User: A phenylalanine on a strand of Bacillota acylphosphatase stands out in a site of strands and helices rich in charged residues. What makes a nanobody suit this surface?

The target is: MVLRYHMLVSGLVQGVGFRYFVWQNALRLHLTGWVKNLDSGDVELEAEGPADQLDTFIKQVEKGSRFSRVEFVKVDAIEPTHSHSFEILN

The starting nanobody, numbered sequentially like the target, is: QVQLVESGGALVQPGGSLRLSCAASGFLLSEVSTRWYRQAPGKEREWVAGMRSDGGFTSYEDSVKGRFTISRDDARNTVYLQMNSLKPEDTAVYYCNVIYHGLYWGQGTQVTVSS

A model of the two together, with the target as the first chain:
Amino acid sequence: MVLRYHMLVSGLVQGVGFRYFVWQNALRLHLTGWVKNLDSGDVELEAEGPADQLDTFIKQVEKGSRFSRVEFVKVDAIEPTHSHSFEILN
Amino acid sequence: QVQLVESGGALVQPGGSLRLSCAASGFLLSEVSTRWYRQAPGKEREWVAGMRSDGGFTSYEDSVKGRFTISRDDARNTVYLQMNSLKPEDTAVYYCNVIYHGLYWGQGTQVTVSS
């Protein structure tokens, strides 16, 4: 079953290679969507794919990369868009 | 089977307090992040508070910071939302939510803040 999540990631997550970490994990898990920095300092993303791969992905995002510190990940379900790539938007 | 059951919603006066509970079964709350949402009549469901699976980080929507506290009792497999200094704009159905092999919601519990 294909799901799509909108996620907001707060913490020390900008300027530390976090978007590339998210992108790498999405590709490894065959997820599609996008990731971008927000002016607030948060990272915003959408990810689409099978439920089990999304569960793994969310756990990796919560863990974060070596130089990041993820404090919390807010997740909302949204309608799948049937996207075919994962993009860094900014 | 995965189940979430909210309780503790009531009618209270402005300035009052309530503690909401969300009891989980079929999985351990210590394995997932837990989130509280609320939905007022005619509005979209909005995020209120969250706690990481390890309990180390909590986060709150700006309008409830300093008034609401999320906590968890692992022995009872239950997450709480302590709501203090309640205002009429806090009136809503409150839901807990987890992601555990898919997205799960409880049935909701009604909080009404009115004189």

Advisor: That phenylalanine is the target's F72. The starting nanobody covers it with R35, W47 and S59, while CDR3 reaches the target's Y5, D52, D55, I58 and V75. All structures and binding effects here come from computation, and none is measured.

User: The first candidate is T34S+I99V+G102N. In CDR1, T34 grazes target F72. In CDR3, I99 packs against target Y5, I58 and V75, and G102 skims L3, Y5, A51 and D55. What happens?

Advisor: The modelled interaction gets much stronger, making this the parent sequence. V99 keeps the same hydrophobic partners, N102 brushes target L3 and Y5, and S34 has no steady contact. Binder L103 now packs on target V75 and D76, so CDR3 may sit better, though no single edit can be credited.

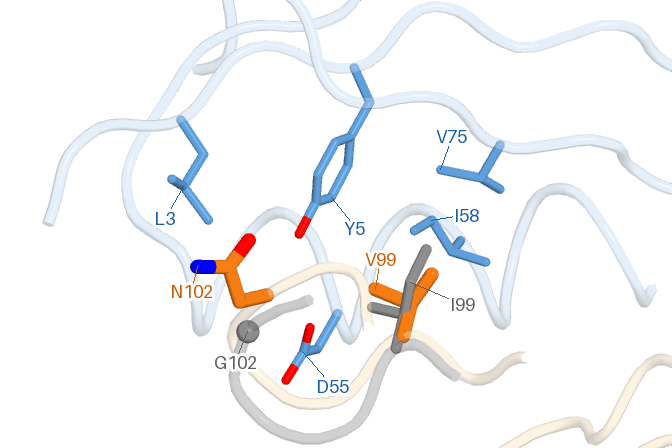
I99V and G102N near target L3, Y5, D55, I58 and V75, with old side chains gray, new ones orange and target residues blue. Each close-up shows one of several predicted models, with close polar atoms joined by dashes; the text counts only contacts that most of the models share.

User: What about S34T, where the serine has no lasting target contact?

Advisor: Predicted binding is essentially unchanged, and the parent sequence stays. Threonine finds no steady partner either, suggesting that the earlier gain comes from the CDR3 edits.

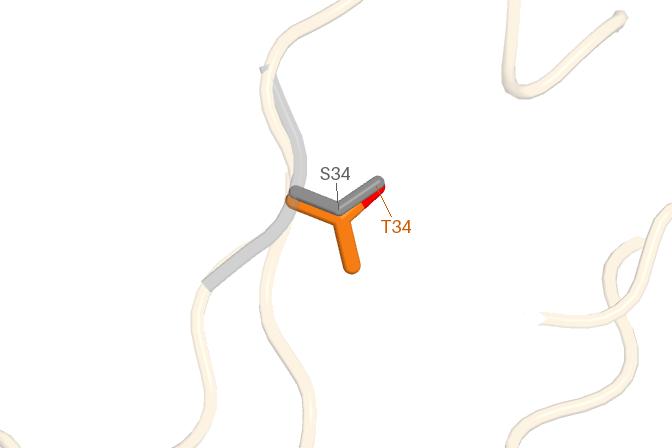
S34T, with no target residue close enough to draw.

User: Y100 in CDR3 only grazes target D55. How does Y100K fare?

Advisor: It is predicted to bind far worse. Lysine also just grazes D55, forming no salt bridge, while binder S59 gains packing on F72. These contacts don't explain the loss; tyrosine may support the loop's shape.

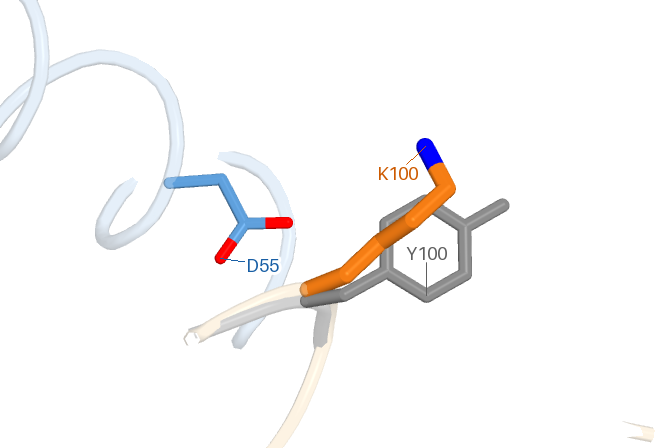
Y100K beside target D55.

User: Take S34T+R35A+F57Y. S34 lacks steady contact, CDR1's R35 forms a salt bridge with target E62 and a hydrogen bond to the V73 backbone, and CDR2's F57 packs on E71.

Advisor: This is predicted to boost binding and becomes the parent sequence. A35 packs on target F72, T34 grazes it, and Y57 skims R69, V70 and E71. Binder S33, W47 and R52 gain packing on target F72, K74 and E62 respectively, although binder S59 loses a hydrogen bond to the E71 backbone. Removing arginine may let the surfaces settle closer, but its effect is not separated from that of F57Y.

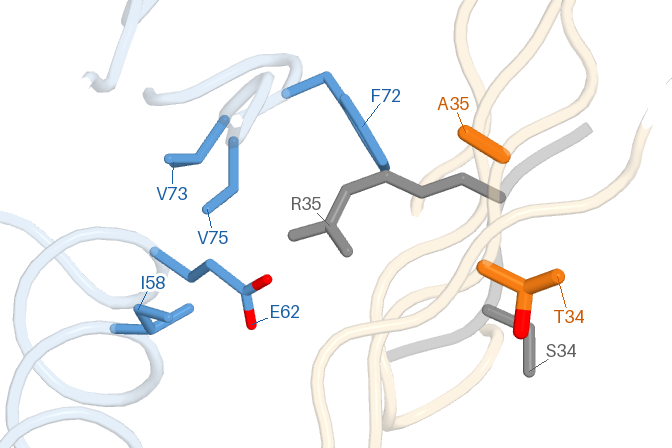
R35A and S34T near target I58, E62, F72, V73 and V75.

User: And S33I+T34K+G50D? CDR1's S33 hydrogen-bonds to target E62 and packs on F72, which T34 and CDR2's G50 touch lightly.

Advisor: Predicted binding is much weaker, with no reliable pose. Isoleucine cannot make serine's hydrogen bond, and the other edits put charges near an aromatic ring. Any of these could be responsible.

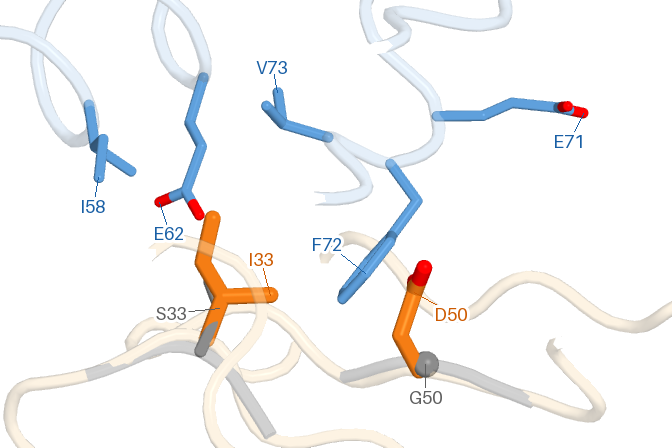
S33I and G50D overlaid on the parent sequence's pose, near target E62, E71 and F72.

User: N102 rests against target L3. What does N102W do?

Advisor: It is computed to be strongly unfavorable, and the binder cannot be placed with confidence. Tryptophan is probably too bulky for this part of CDR3, despite the hydrophobic neighbor.

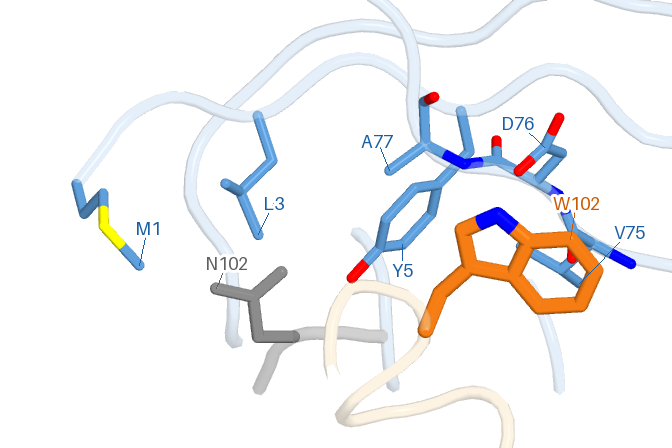
N102W superimposed on the parent sequence's pose, near target L3, Y5 and V75.

User: H101 in CDR3 hydrogen-bonds to target D52 and D55, also reaching D55 through its backbone. How about H101Y?

Advisor: The modelled interaction gets far weaker. The pose shifts, leaving Y101 just brushing target E62. Binder E31 loses its backbone hydrogen bond to target K59, and N102 comes off L3. Histidine's compact ring of hydrogen-bonding nitrogens likely fits the aspartates in a way tyrosine cannot copy.

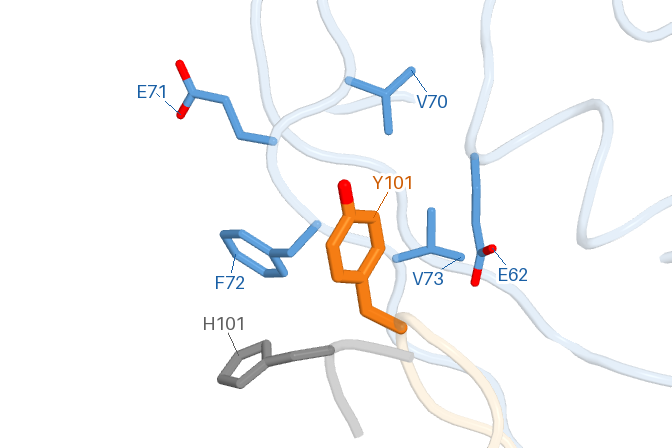
H101Y with the old binder laid onto the new pose, near target E62, V70, E71 and F72.

User: Consider S33L+G50A+S59T. S33 contacts target E62 and F72, G50 grazes F72, and CDR2's S59 grazes E71 and F72.

Advisor: This candidate is predicted to bind much worse, and its placement is uncertain. Every edit adds bulk around F72, and leucine gives up the hydrogen bond to E62. Crowding is plausible, but the edits cannot be judged separately.

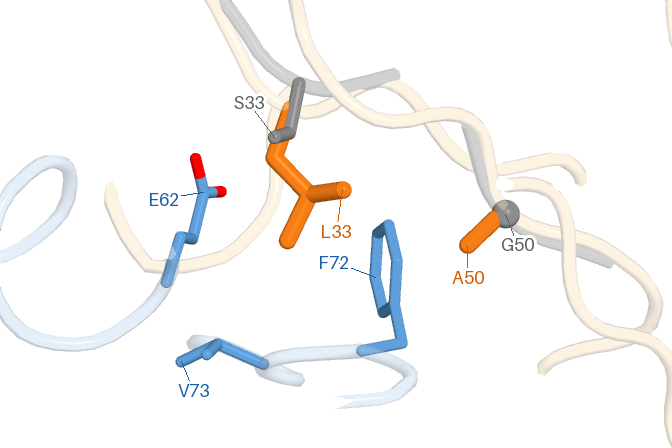
S33L and G50A laid onto the parent sequence's pose, beside target E62, F72 and V73.

User: What of R52K+N102G+L103R? CDR2's R52 packs on target E62 and hydrogen-bonds to the E62 and V70 backbones. N102 packs on L3, and L103 on V75, D76 and A77.

Advisor: The combination is predicted to diminish binding sharply. K52 keeps arginine's contacts, G102 makes a backbone hydrogen bond to target Y5, and binder H101 gains packing on A51. R103 packs and forms a salt bridge with D76, but packing on L3, V75 and A77 disappears. The new polar bonds may not repay that lost hydrophobic cover.

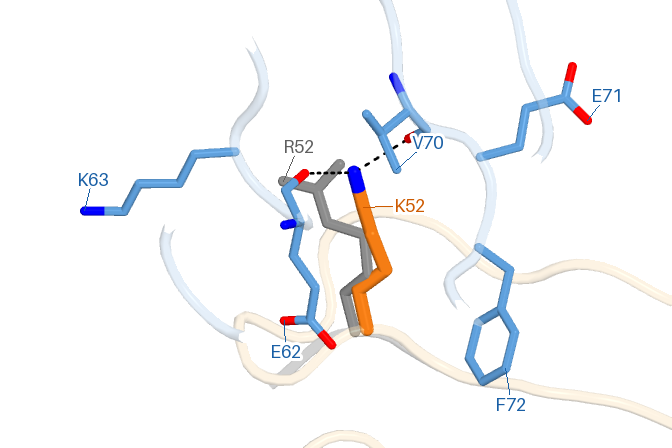
R52K near target E62, K63, V70, E71 and F72.

User: In A35S+Y57L+Y100L, the original alanine packs on target F72, Y57 skims R69, V70 and E71, and Y100 skims D55. What is the result?

Advisor: Predicted binding is far weaker, and no dependable pose emerges. A hydroxyl may suit F72 poorly, or CDR3 may miss its tyrosine, but the cause is unresolved.

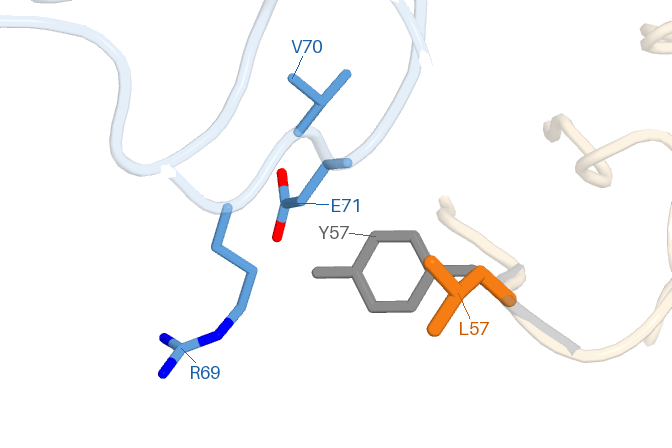
Y57L overlaid on the parent sequence's pose, beside target R69, V70 and E71.

User: And A35P+Y57Q+V99I? A35 lies against target F72, Y57 brushes R69 through E71, and V99 packs on Y5, I58 and V75.

Advisor: These edits are computed to be very unfavorable, leaving the pose undetermined. Proline could disrupt the binder's strand by removing a backbone hydrogen-bond donor. Isoleucine fits at 99 in the starting design, so it seems a less likely cause.

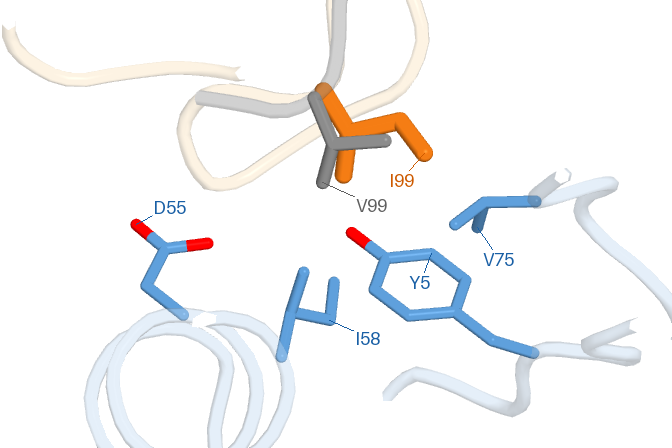
V99I superimposed on the parent sequence's pose, among target Y5, D55, I58 and V75.

User: How about A35R+R52K+Y57S? A35 touches target F72, R52 holds E62 and the V70 backbone, and Y57 lightly meets R69 through E71.

Advisor: Predicted binding is about level, so the parent sequence stands. R35 regains its bonds to target E62 and the V73 backbone and packs on F72 and V75. K52 keeps the backbone hydrogen bonds but not the E62 packing, and S57 has no steady contact. Binder S33 and L103 lose packing on F72 and V75 respectively, so gains and losses may cancel.

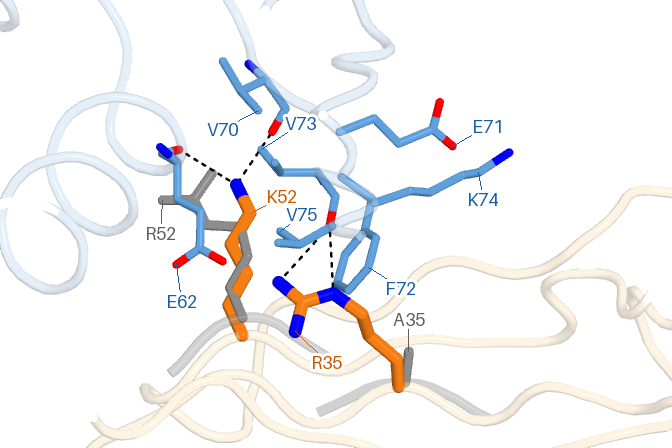
R52K and A35R near target E62, V70, F72, V73 and V75.

User: G50 makes only slight contact with target F72. What does G50R do?

Advisor: The modelled interaction gets much weaker, with no trustworthy pose. There is probably little room for a side chain here, which would also fit the losses in the candidates carrying aspartate or alanine at 50.

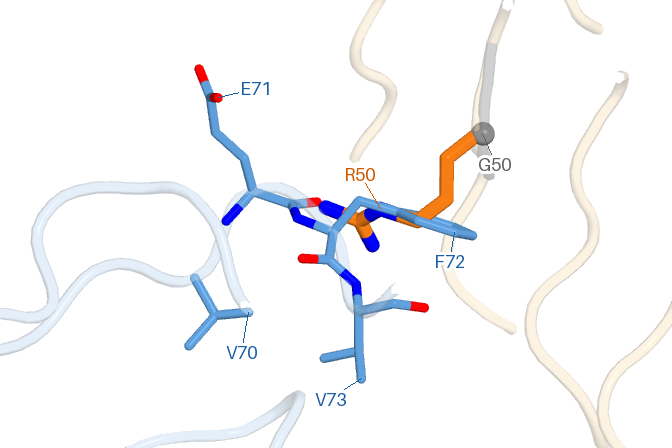
G50R laid onto the parent sequence's pose, near target V70, E71, F72 and V73.

User: Y57 skims target R69, V70 and E71. What about Y57K?

Advisor: It is predicted to bind better and becomes the parent sequence. K57 only grazes V70, while binder R52 gains packing on F72 and binder D54 comes close to the like-charged target E62. Positive charge may suit the nearby glutamates, but no salt bridge appears, so the contacts explain the gain only in part.

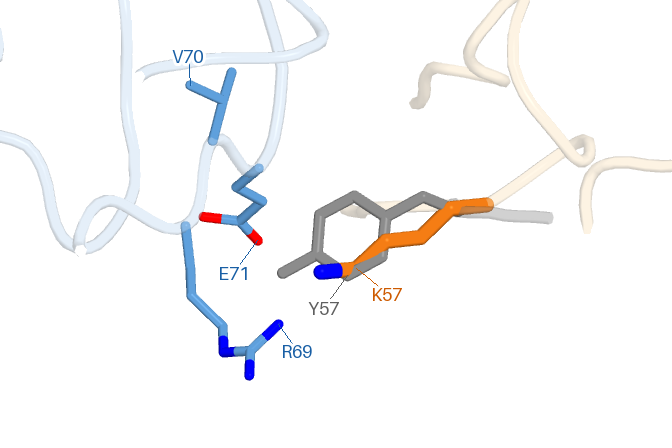
Y57K beside target R69, V70 and E71.

User: Take S53G+D54E+S59R, all in CDR2. S53 hydrogen-bonds to target E62, D54 sits near that same acid, and S59 packs on E71.

Advisor: Predicted binding is much weaker, and the pose is unreliable. Glycine removes a bonding hydroxyl, glutamate may push negative charge closer to E62, and arginine may crowd the target's strand. Their shares are unknown.

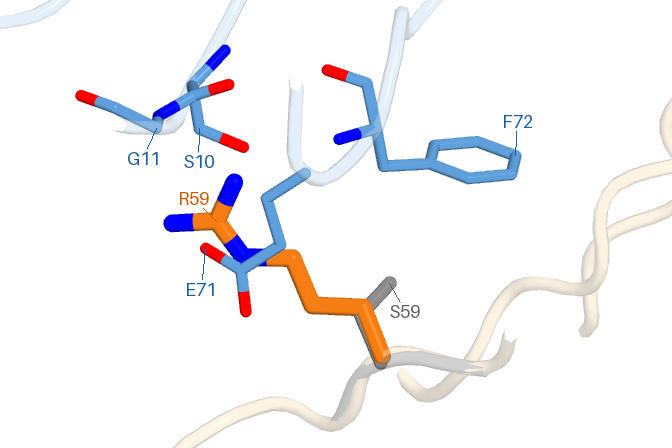
S59R overlaid on the parent sequence's pose, near target S10, G11, E71 and F72.

User: What happens with T34I+Y100F+L103F? T34 grazes target F72, Y100 grazes D55, and L103 packs on V75, D76 and A77.

Advisor: This is predicted to diminish binding greatly. I34 and F100 keep the light contacts, and F103 adds target Y5 to leucine's partners, but binder N102 loses its packing on L3. The larger ring may displace its neighbor, though the contacts hardly explain so large a drop.

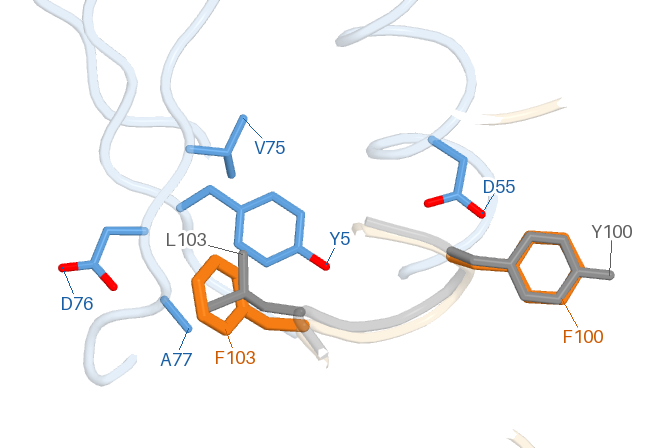
L103F and Y100F near target Y5, D55, V75, D76 and A77.

User: And S33I+H101T+L103N? S33 contacts target E62 and F72, H101 bonds to D52 and D55, and L103 covers V75 through A77.

Advisor: The candidate is predicted to bind far worse, without a credible pose. It replaces hydrogen-bonding side chains in CDR1 and CDR3 and makes a hydrophobic contact polar, so several supports probably fail together.

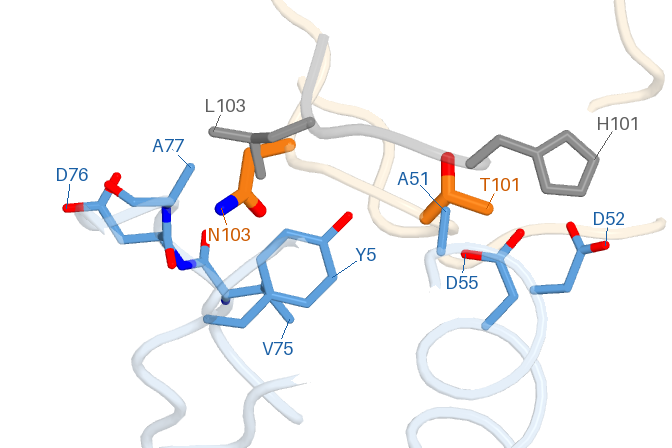
L103N and H101T superimposed on the parent sequence's pose, near target D52, D55, V75, D76 and A77.

User: Which design comes out best?

Advisor: The Y57K candidate, which differs from the start by R35A+F57K+I99V+G102N. Its predicted binding is much stronger than the starting design's, with a confidently modelled interface.

Its sequence is: QVQLVESGGALVQPGGSLRLSCAASGFLLSEVSTAWYRQAPGKEREWVAGMRSDGGKTSYEDSVKGRFTISRDDARNTVYLQMNSLKPEDTAVYYCNVVYHNLYWGQGTQVTVSS

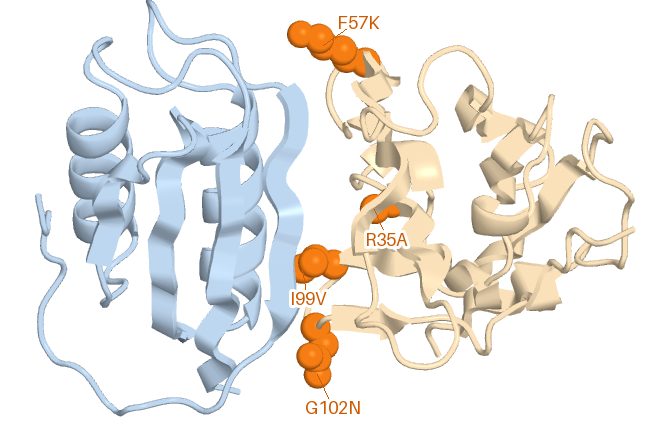
The final complex, with the target pale blue, the binder pale orange and side chains differing from the start as orange spheres.

User: So what does this target want from a binder?

Advisor: The predictions favor close packing around target F72, using small residues at binder 33 and 35, glycine at 50 and the framework's W47. Binder S33 and S53 supply hydroxyls to target E62, while R52 bonds to the E62 and V70 backbones. Lysine is preferred over tyrosine at 57, and 34 accepts serine or threonine.

In CDR3, they favor histidine at 101 for target D52 and D55, valine at 99 against Y5, I58 and V75, asparagine at 102 by L3, and leucine at 103 over V75 through A77. Tyrosine is worth keeping at 100 despite its slight contact.

The clearest things to avoid are arginine at 50, lysine at 100, tyrosine at 101 and tryptophan at 102, each computed to be strongly unfavorable alone. With less certainty, because they appear only in combinations, the predictions also disfavor large hydrophobic residues at 33 and replacing leucine at 103.